Researcher: The target is the GTP-binding protein Era from Rhodobacterales, possibly a single domain: MSRLTASFWVSAYIARLRLADIPAFVVSHGDDTAGAVLVKQATLDGQATLFHRSFDLATGDRTWAVLAQGAERDVDAAIARQRGFDPDLWVIEVEDRAGRHLLDEDGLA

The starting nanobody, numbered sequentially along its chain, is: QLQLVESGGGLVQAGGSMRLSCAASRNIGLYIMGWHRQAPGKQRELVAKIDLITTSYADSVKGRFTISRDNTKNTVYLQMNSLKVEDTAVYYCAANEIGRAKLYWGQGTQVTVSS

Modelled complex:
Amino acid sequence: MSRLTASFWVSAYIARLRLADIPAFVVSHGDDTAGAVLVKQATLDGQATLFHRSFDLATGDRTWAVLAQGAERDVDAAIARQRGFDPDLWVIEVEDRAGRHLLDEDGLA
Amino acid sequence: QLQLVESGGGLVQAGGSMRLSCAASRNIGLYIMGWHRQAPGKQRELVAKIDLITTSYADSVKGRFTISRDNTKNTVYLQMNSLKVEDTAVYYCAANEIGRAKLYWGQGTQVTVSS
């Protein structure tokens, strides 16, 4: 299976979130072709969870895993530090009080 | 290519302490660093990791093991206190490249806890 470019994947992900009425924003534009993608899920109560692609050791499949979780200001500081290490990163913010992010849906890994 | 080199393993009596080190060939800020272990005949299990904000531990080692890092030396440590015979395993340093679904392993270092 061919992987989508980073920009194509991000566009598809945001479109899917909009269809579900979940606000989403590109807060940092990464490399269009191969930039890594971080997804920040904000629950609008001062808390956030940051996701990144990892893999399931049992199956070898790519999966989305929690990279950081806690107070939103601490997550934002971690994002800023990570962008300092890897300037090609995309950062997508997803805002939902119930914590929806849709990253576990088929085709999004 | 990231290279990870563990050191500090060996033989120790139950109740004793040991510190493992993992030297990385690249900036450890690009990775989620952690320690795994594999006892004979068992699956490799996560022991401890440092994520971007916090540390986490397997239930079996909480309160006894501490993961830390020294960014100036690109080195991650596992301090193991109150060791038990069931802690006997090969300990592996692991680095999960942030955002890339890519995992690097060290060669492993043997820890043997005798009664």

Modeller: Every structure and binding outcome here comes from prediction, not measurement.

Researcher: What happens on changing binder leucine 52 to histidine, in CDR2?

Modeller: The modelled interface deteriorates sharply. Leu52 rests against target Leu67 and Ala78, and its backbone hydrogen-bonds to Arg81. Histidine only leans on Arg81, and binder Ile53 loses target Ala68, Asp74 and Val75. A polar ring probably fits this largely nonpolar patch poorly.

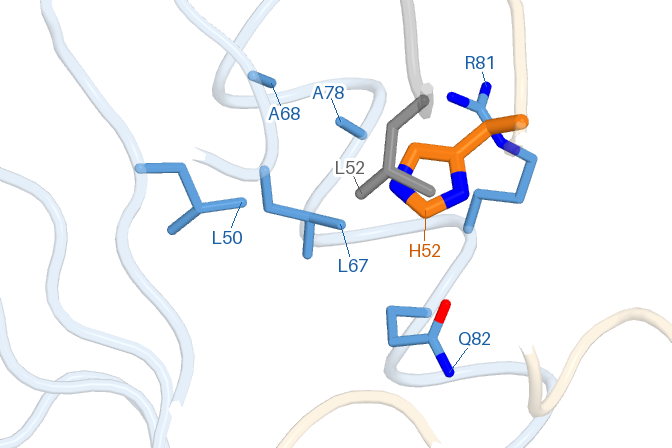
Leucine 52 to histidine near target Leu67, Ala78 and Arg81, with the old side chain gray, the new orange and target residues blue. Each close-up shows one of several predicted models, with close polar atoms joined by dashes; some don't hold up in repeat predictions, and the text doesn't count them.

Researcher: And leucine 103 to methionine, in CDR3?

Modeller: It performs about the same in silico, so leucine stays. Both hydrophobic side chains lie against target Phe55.

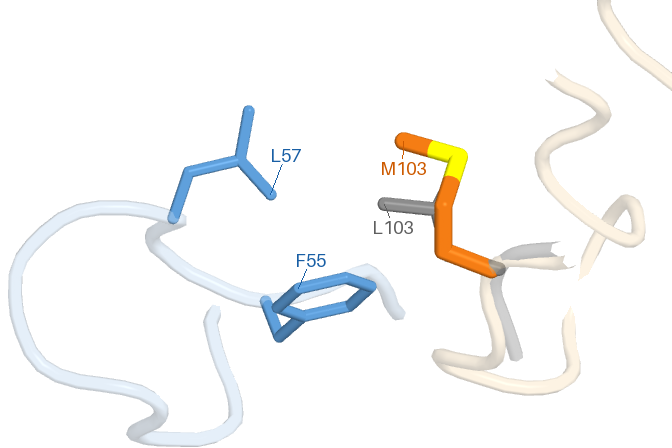
Leucine 103 to methionine, with target Phe55 and Leu57.

Researcher: What about glycine 29 to isoleucine, in CDR1?

Modeller: This design is expected to be a much weaker binder. The Gly29 backbone hydrogen-bonds to target Gln82, whereas the isoleucine design cannot be placed reliably. The loop may need glycine's small size or backbone freedom.

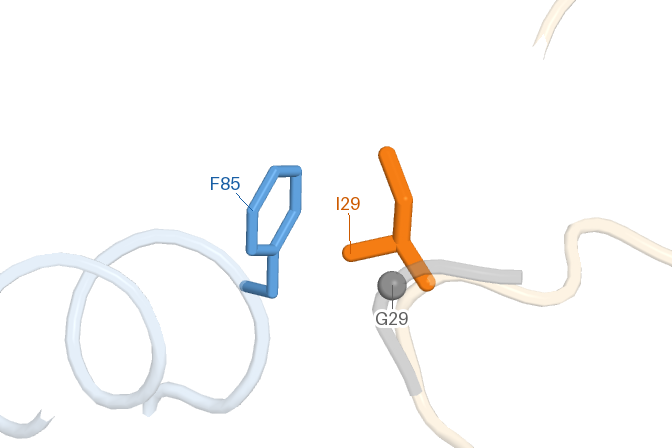
Glycine 29 to isoleucine, with target Phe85.

Researcher: How does asparagine 96 to aspartate fare, in CDR3?

Modeller: It outperforms the start in silico and becomes the parent sequence. Both residues hydrogen-bond to target Ser54. The charged carboxylate may accept that bond more strongly than the amide.

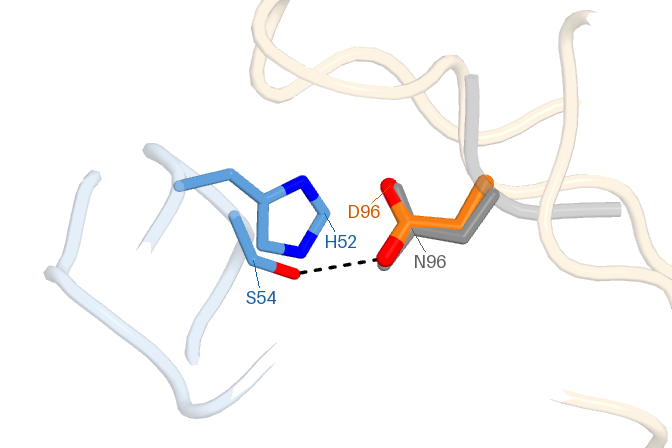
Asparagine 96 to aspartate, with target His52 and Ser54.

Researcher: Suppose we combine leucine 30 to aspartate, in CDR1, with leucine 52 to isoleucine?

Modeller: The pair is predicted to destabilize the complex greatly. Position 30 still meets target Phe85, but now sets a charge against the aromatic ring. Binder Ile52 keeps target Leu67 and loses Ala78. Either edit could be responsible.

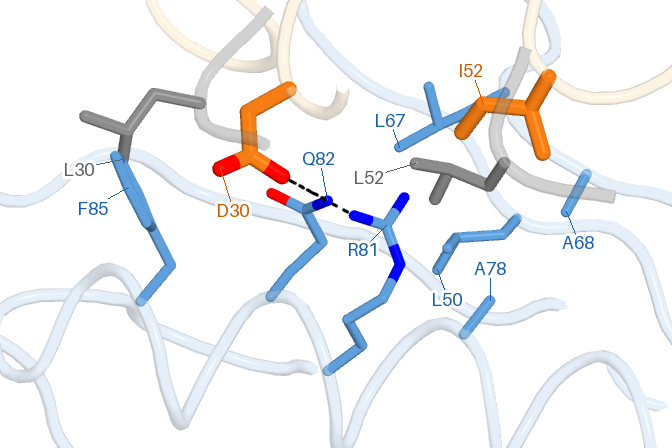
Leucine 30 to aspartate and leucine 52 to isoleucine, with target Leu67, Ala78 and Phe85.

Researcher: And leucine 52 to isoleucine with leucine 103 to valine?

Modeller: That design underperforms the parent sequence in silico. Here Ile52 keeps target Leu67 and Ala78 and adds Gln82, while position 103 shifts from target Leu57, its partner in this parent sequence, to Phe55. These contacts do not explain the decline.

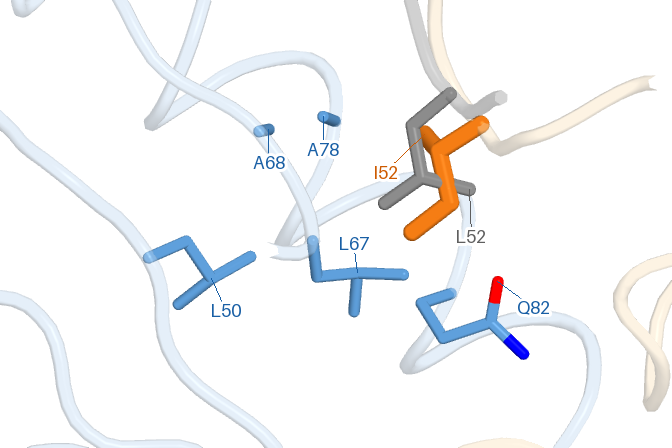
Leucine 52 to isoleucine, with target Leu67, Ala78 and Gln82.

Researcher: What does leucine 103 to valine do alone?

Modeller: Predicted binding is essentially unchanged, and leucine stays. The same shift from target Leu57 to Phe55 occurs, which points to binder Ile52 as the previous design's liability, perhaps because it branches closer to the backbone.

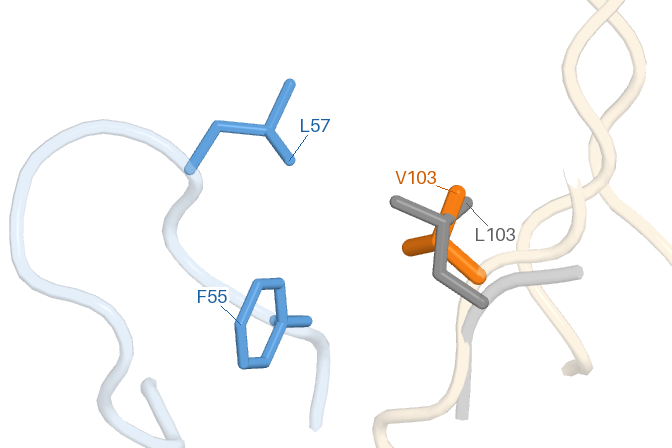
Leucine 103 to valine, with target Phe55 and Leu57.

Researcher: How about leucine 52 to glutamine?

Modeller: A weaker binder is expected. Glutamine leaves target Leu67 and Ala78 for Phe85. Binder Ile53 loses target Ala68 and Asp74, and binder Leu103 moves from target Leu57 to Phe55. Taken with histidine and isoleucine, this suggests that position 52 needs both leucine's hydrophobicity and its shape.

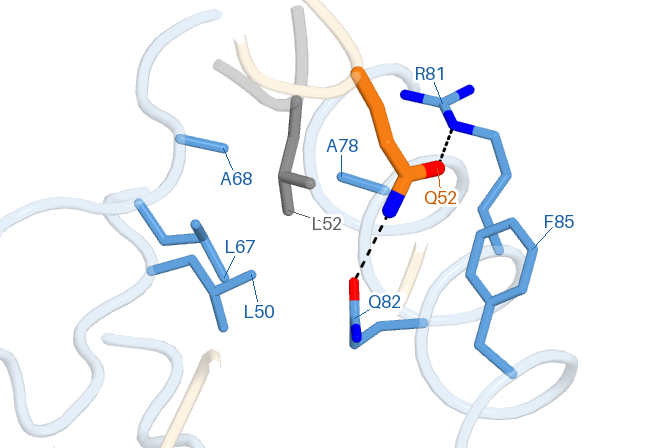
Leucine 52 to glutamine, with target Leu67, Ala78 and Phe85.

Researcher: And aspartate 96 to glycine?

Modeller: The modelled interface deteriorates severely. Without a side chain, position 96 loses its hydrogen bond to target Ser54 and has no lasting contact, so that bond probably matters.

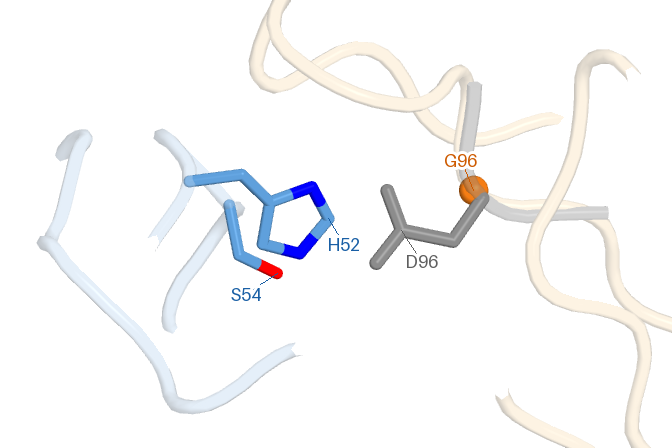
Aspartate 96 to glycine, with target His52 and Ser54.

Researcher: What comes of isoleucine 53 to leucine with threonine 54 to serine, both in CDR2?

Modeller: Together they are predicted to stabilize the complex, and both enter the parent sequence. Leu53 keeps target Ala68 and Asp74 and also reaches Val75 on the helix. Binder position 54 has no consistent contact either way. Better nonpolar packing is a plausible reason, though neither edit is isolated.

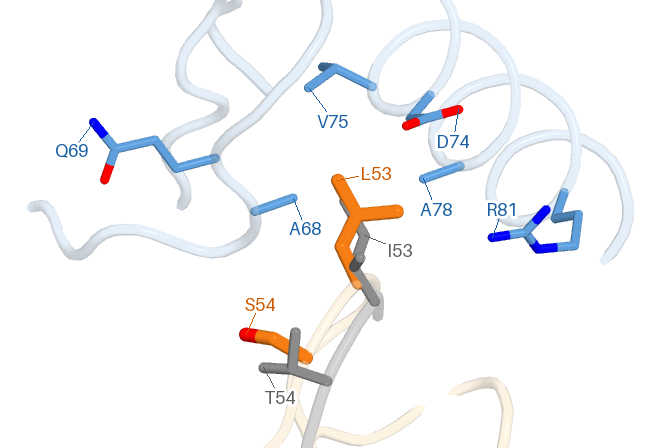
Isoleucine 53 to leucine and threonine 54 to serine, with target Ala68, Asp74 and Val75.

Researcher: What about glycine 29 to alanine with isoleucine 98 to proline, in CDR3?

Modeller: This design underperforms by a wide margin in silico. Ala29 loses the backbone hydrogen bond to target Gln82, while Pro98 retains target Leu67 and adds Gln82. Binder Asn27 also leaves target Phe85, and binder Leu103 leaves target Leu57. That fits a need for glycine, but proline could also distort CDR3.

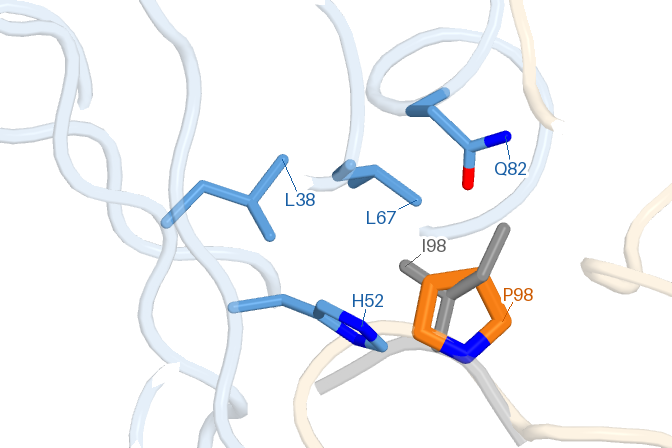
Isoleucine 98 to proline, with target Leu67 and Gln82.

Researcher: Suppose the binder reverts serine 54 to threonine and aspartate 96 to asparagine?

Modeller: It is expected to be a weaker binder. Position 54 still has no regular partner, and Asn96 still hydrogen-bonds to target Ser54. The result agrees with the earlier preference for aspartate, although threonine may contribute.

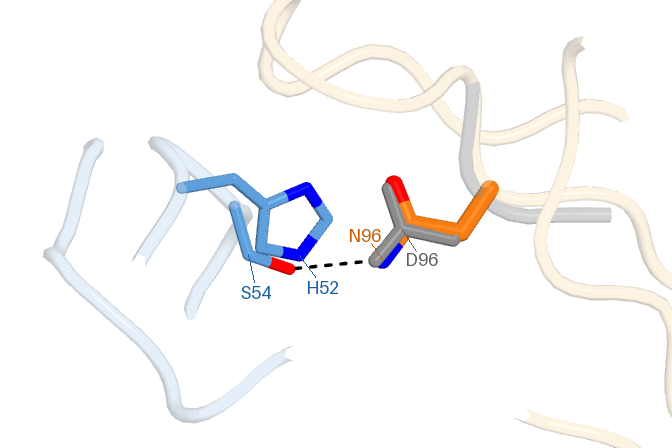
Aspartate 96 to asparagine, with target His52 and Ser54.

Researcher: And arginine 100 to leucine, in CDR3?

Modeller: The edit is predicted to destabilize the complex. Arginine forms a salt bridge with target Asp86, hydrogen-bonds to the Ala34 backbone and lies against Ala36. Leucine preserves only the Ala36 contact, so these target loops seem to favor arginine's charged tip.

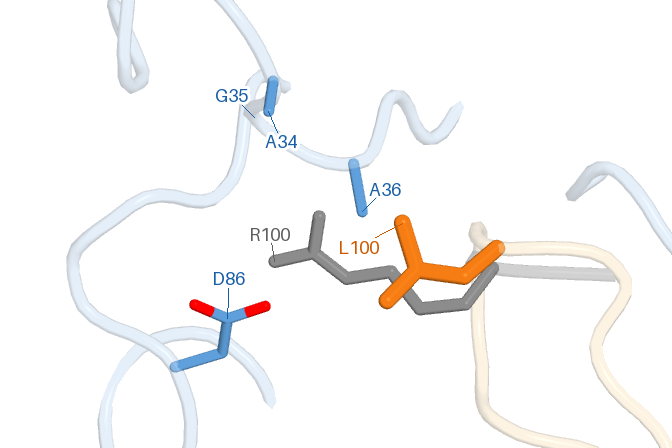
Arginine 100 to leucine, with target Ala34, Ala36 and Asp86.

Researcher: How does aspartate 51 to leucine fare, in CDR2?

Modeller: The modelled interface improves, and Leu51 joins the parent sequence. Aspartate sits against target Leu67, whereas leucine only grazes Val66 and Leu67. Meanwhile, binder Leu53 gains target Ala78. The benefit may come from removing a charge beside a nonpolar surface, or from letting the loop settle.

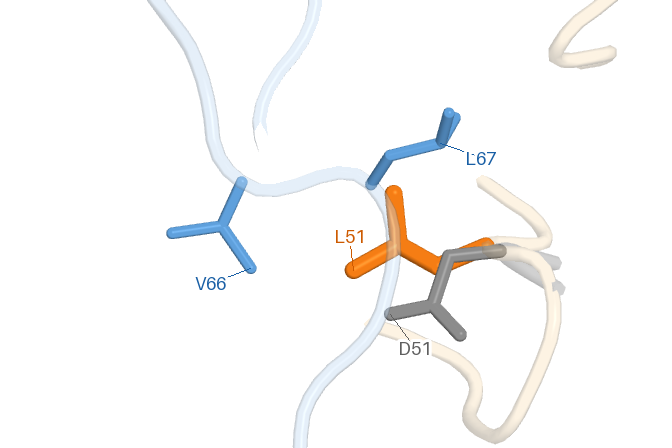
Aspartate 51 to leucine, with target Val66 and Leu67.

Researcher: What about leucine 53 to tyrosine?

Modeller: A far weaker binder is expected. Tyrosine keeps target Ala68 and Ala78 and hydrogen-bonds to the Asp74 backbone, but loses Val75. Target Gln82 also trades binder Leu52 for Ile98. The ring is probably too bulky to fit well against this helix.

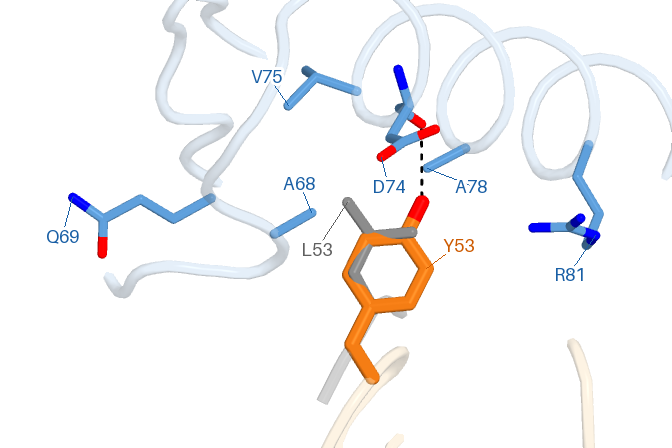
Leucine 53 to tyrosine, with target Ala68, Asp74, Val75 and Ala78.

Researcher: And leucine 51 to tryptophan with alanine 101 to phenylalanine, in CDR3?

Modeller: In silico, the pair underperforms heavily. Trp51 engages target Leu67, Ala68 and Ala78 and hydrogen-bonds to Gln82, but binder Leu52 loses target Gln82 and Leu67, including a backbone hydrogen bond to the latter. Phe101 adds target Phe55 but loses alanine's backbone pairing with target Arg53. New contacts from binder Leu30, Ile32 and Leu52 do not compensate. Either large ring may pry the backbones apart.

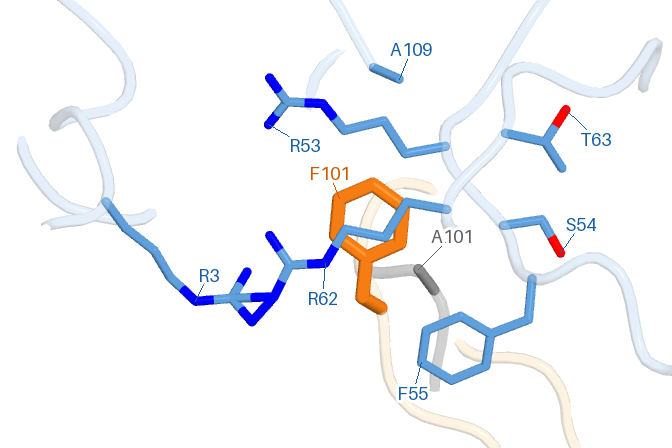
Alanine 101 to phenylalanine, with target Arg53, Ser54, Phe55 and Arg62.

Researcher: Which design is best overall?

Modeller: The one combining aspartate 51 to leucine, isoleucine 53 to leucine, threonine 54 to serine and asparagine 96 to aspartate. Its interface is confidently modelled, and it is expected to be a much stronger binder than the start: QLQLVESGGGLVQAGGSMRLSCAASRNIGLYIMGWHRQAPGKQRELVAKILLLSTSYADSVKGRFTISRDNTKNTVYLQMNSLKVEDTAVYYCAADEIGRAKLYWGQGTQVTVSS

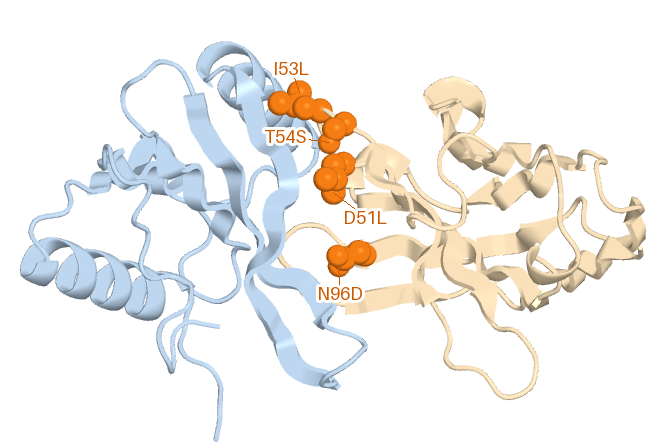
The final complex, with the target pale blue, the binder pale orange and side chains differing from the start as orange spheres.

Researcher: What does this target want from a binder?

Modeller: The predictions favor leucines in CDR2: Leu52 and Leu53 cover target Leu67, Ala68 and the helix around Ala78, with Leu51 alongside. In CDR1, they favor Gly29 bonding to target Gln82, with binder Leu30 against target Phe85. In CDR3, they favor Asp96 for target Ser54, Arg100 for target Asp86 and Ala34, and probably a small residue at 101 for backbone pairing with target Arg53. Binder position 103 tolerates methionine or valine.

They disfavor replacing Gly29, polar or beta-branched residues at 52, tyrosine at 53, paired aromatics at 51 and 101, and giving up the polar contacts at 96 or 100.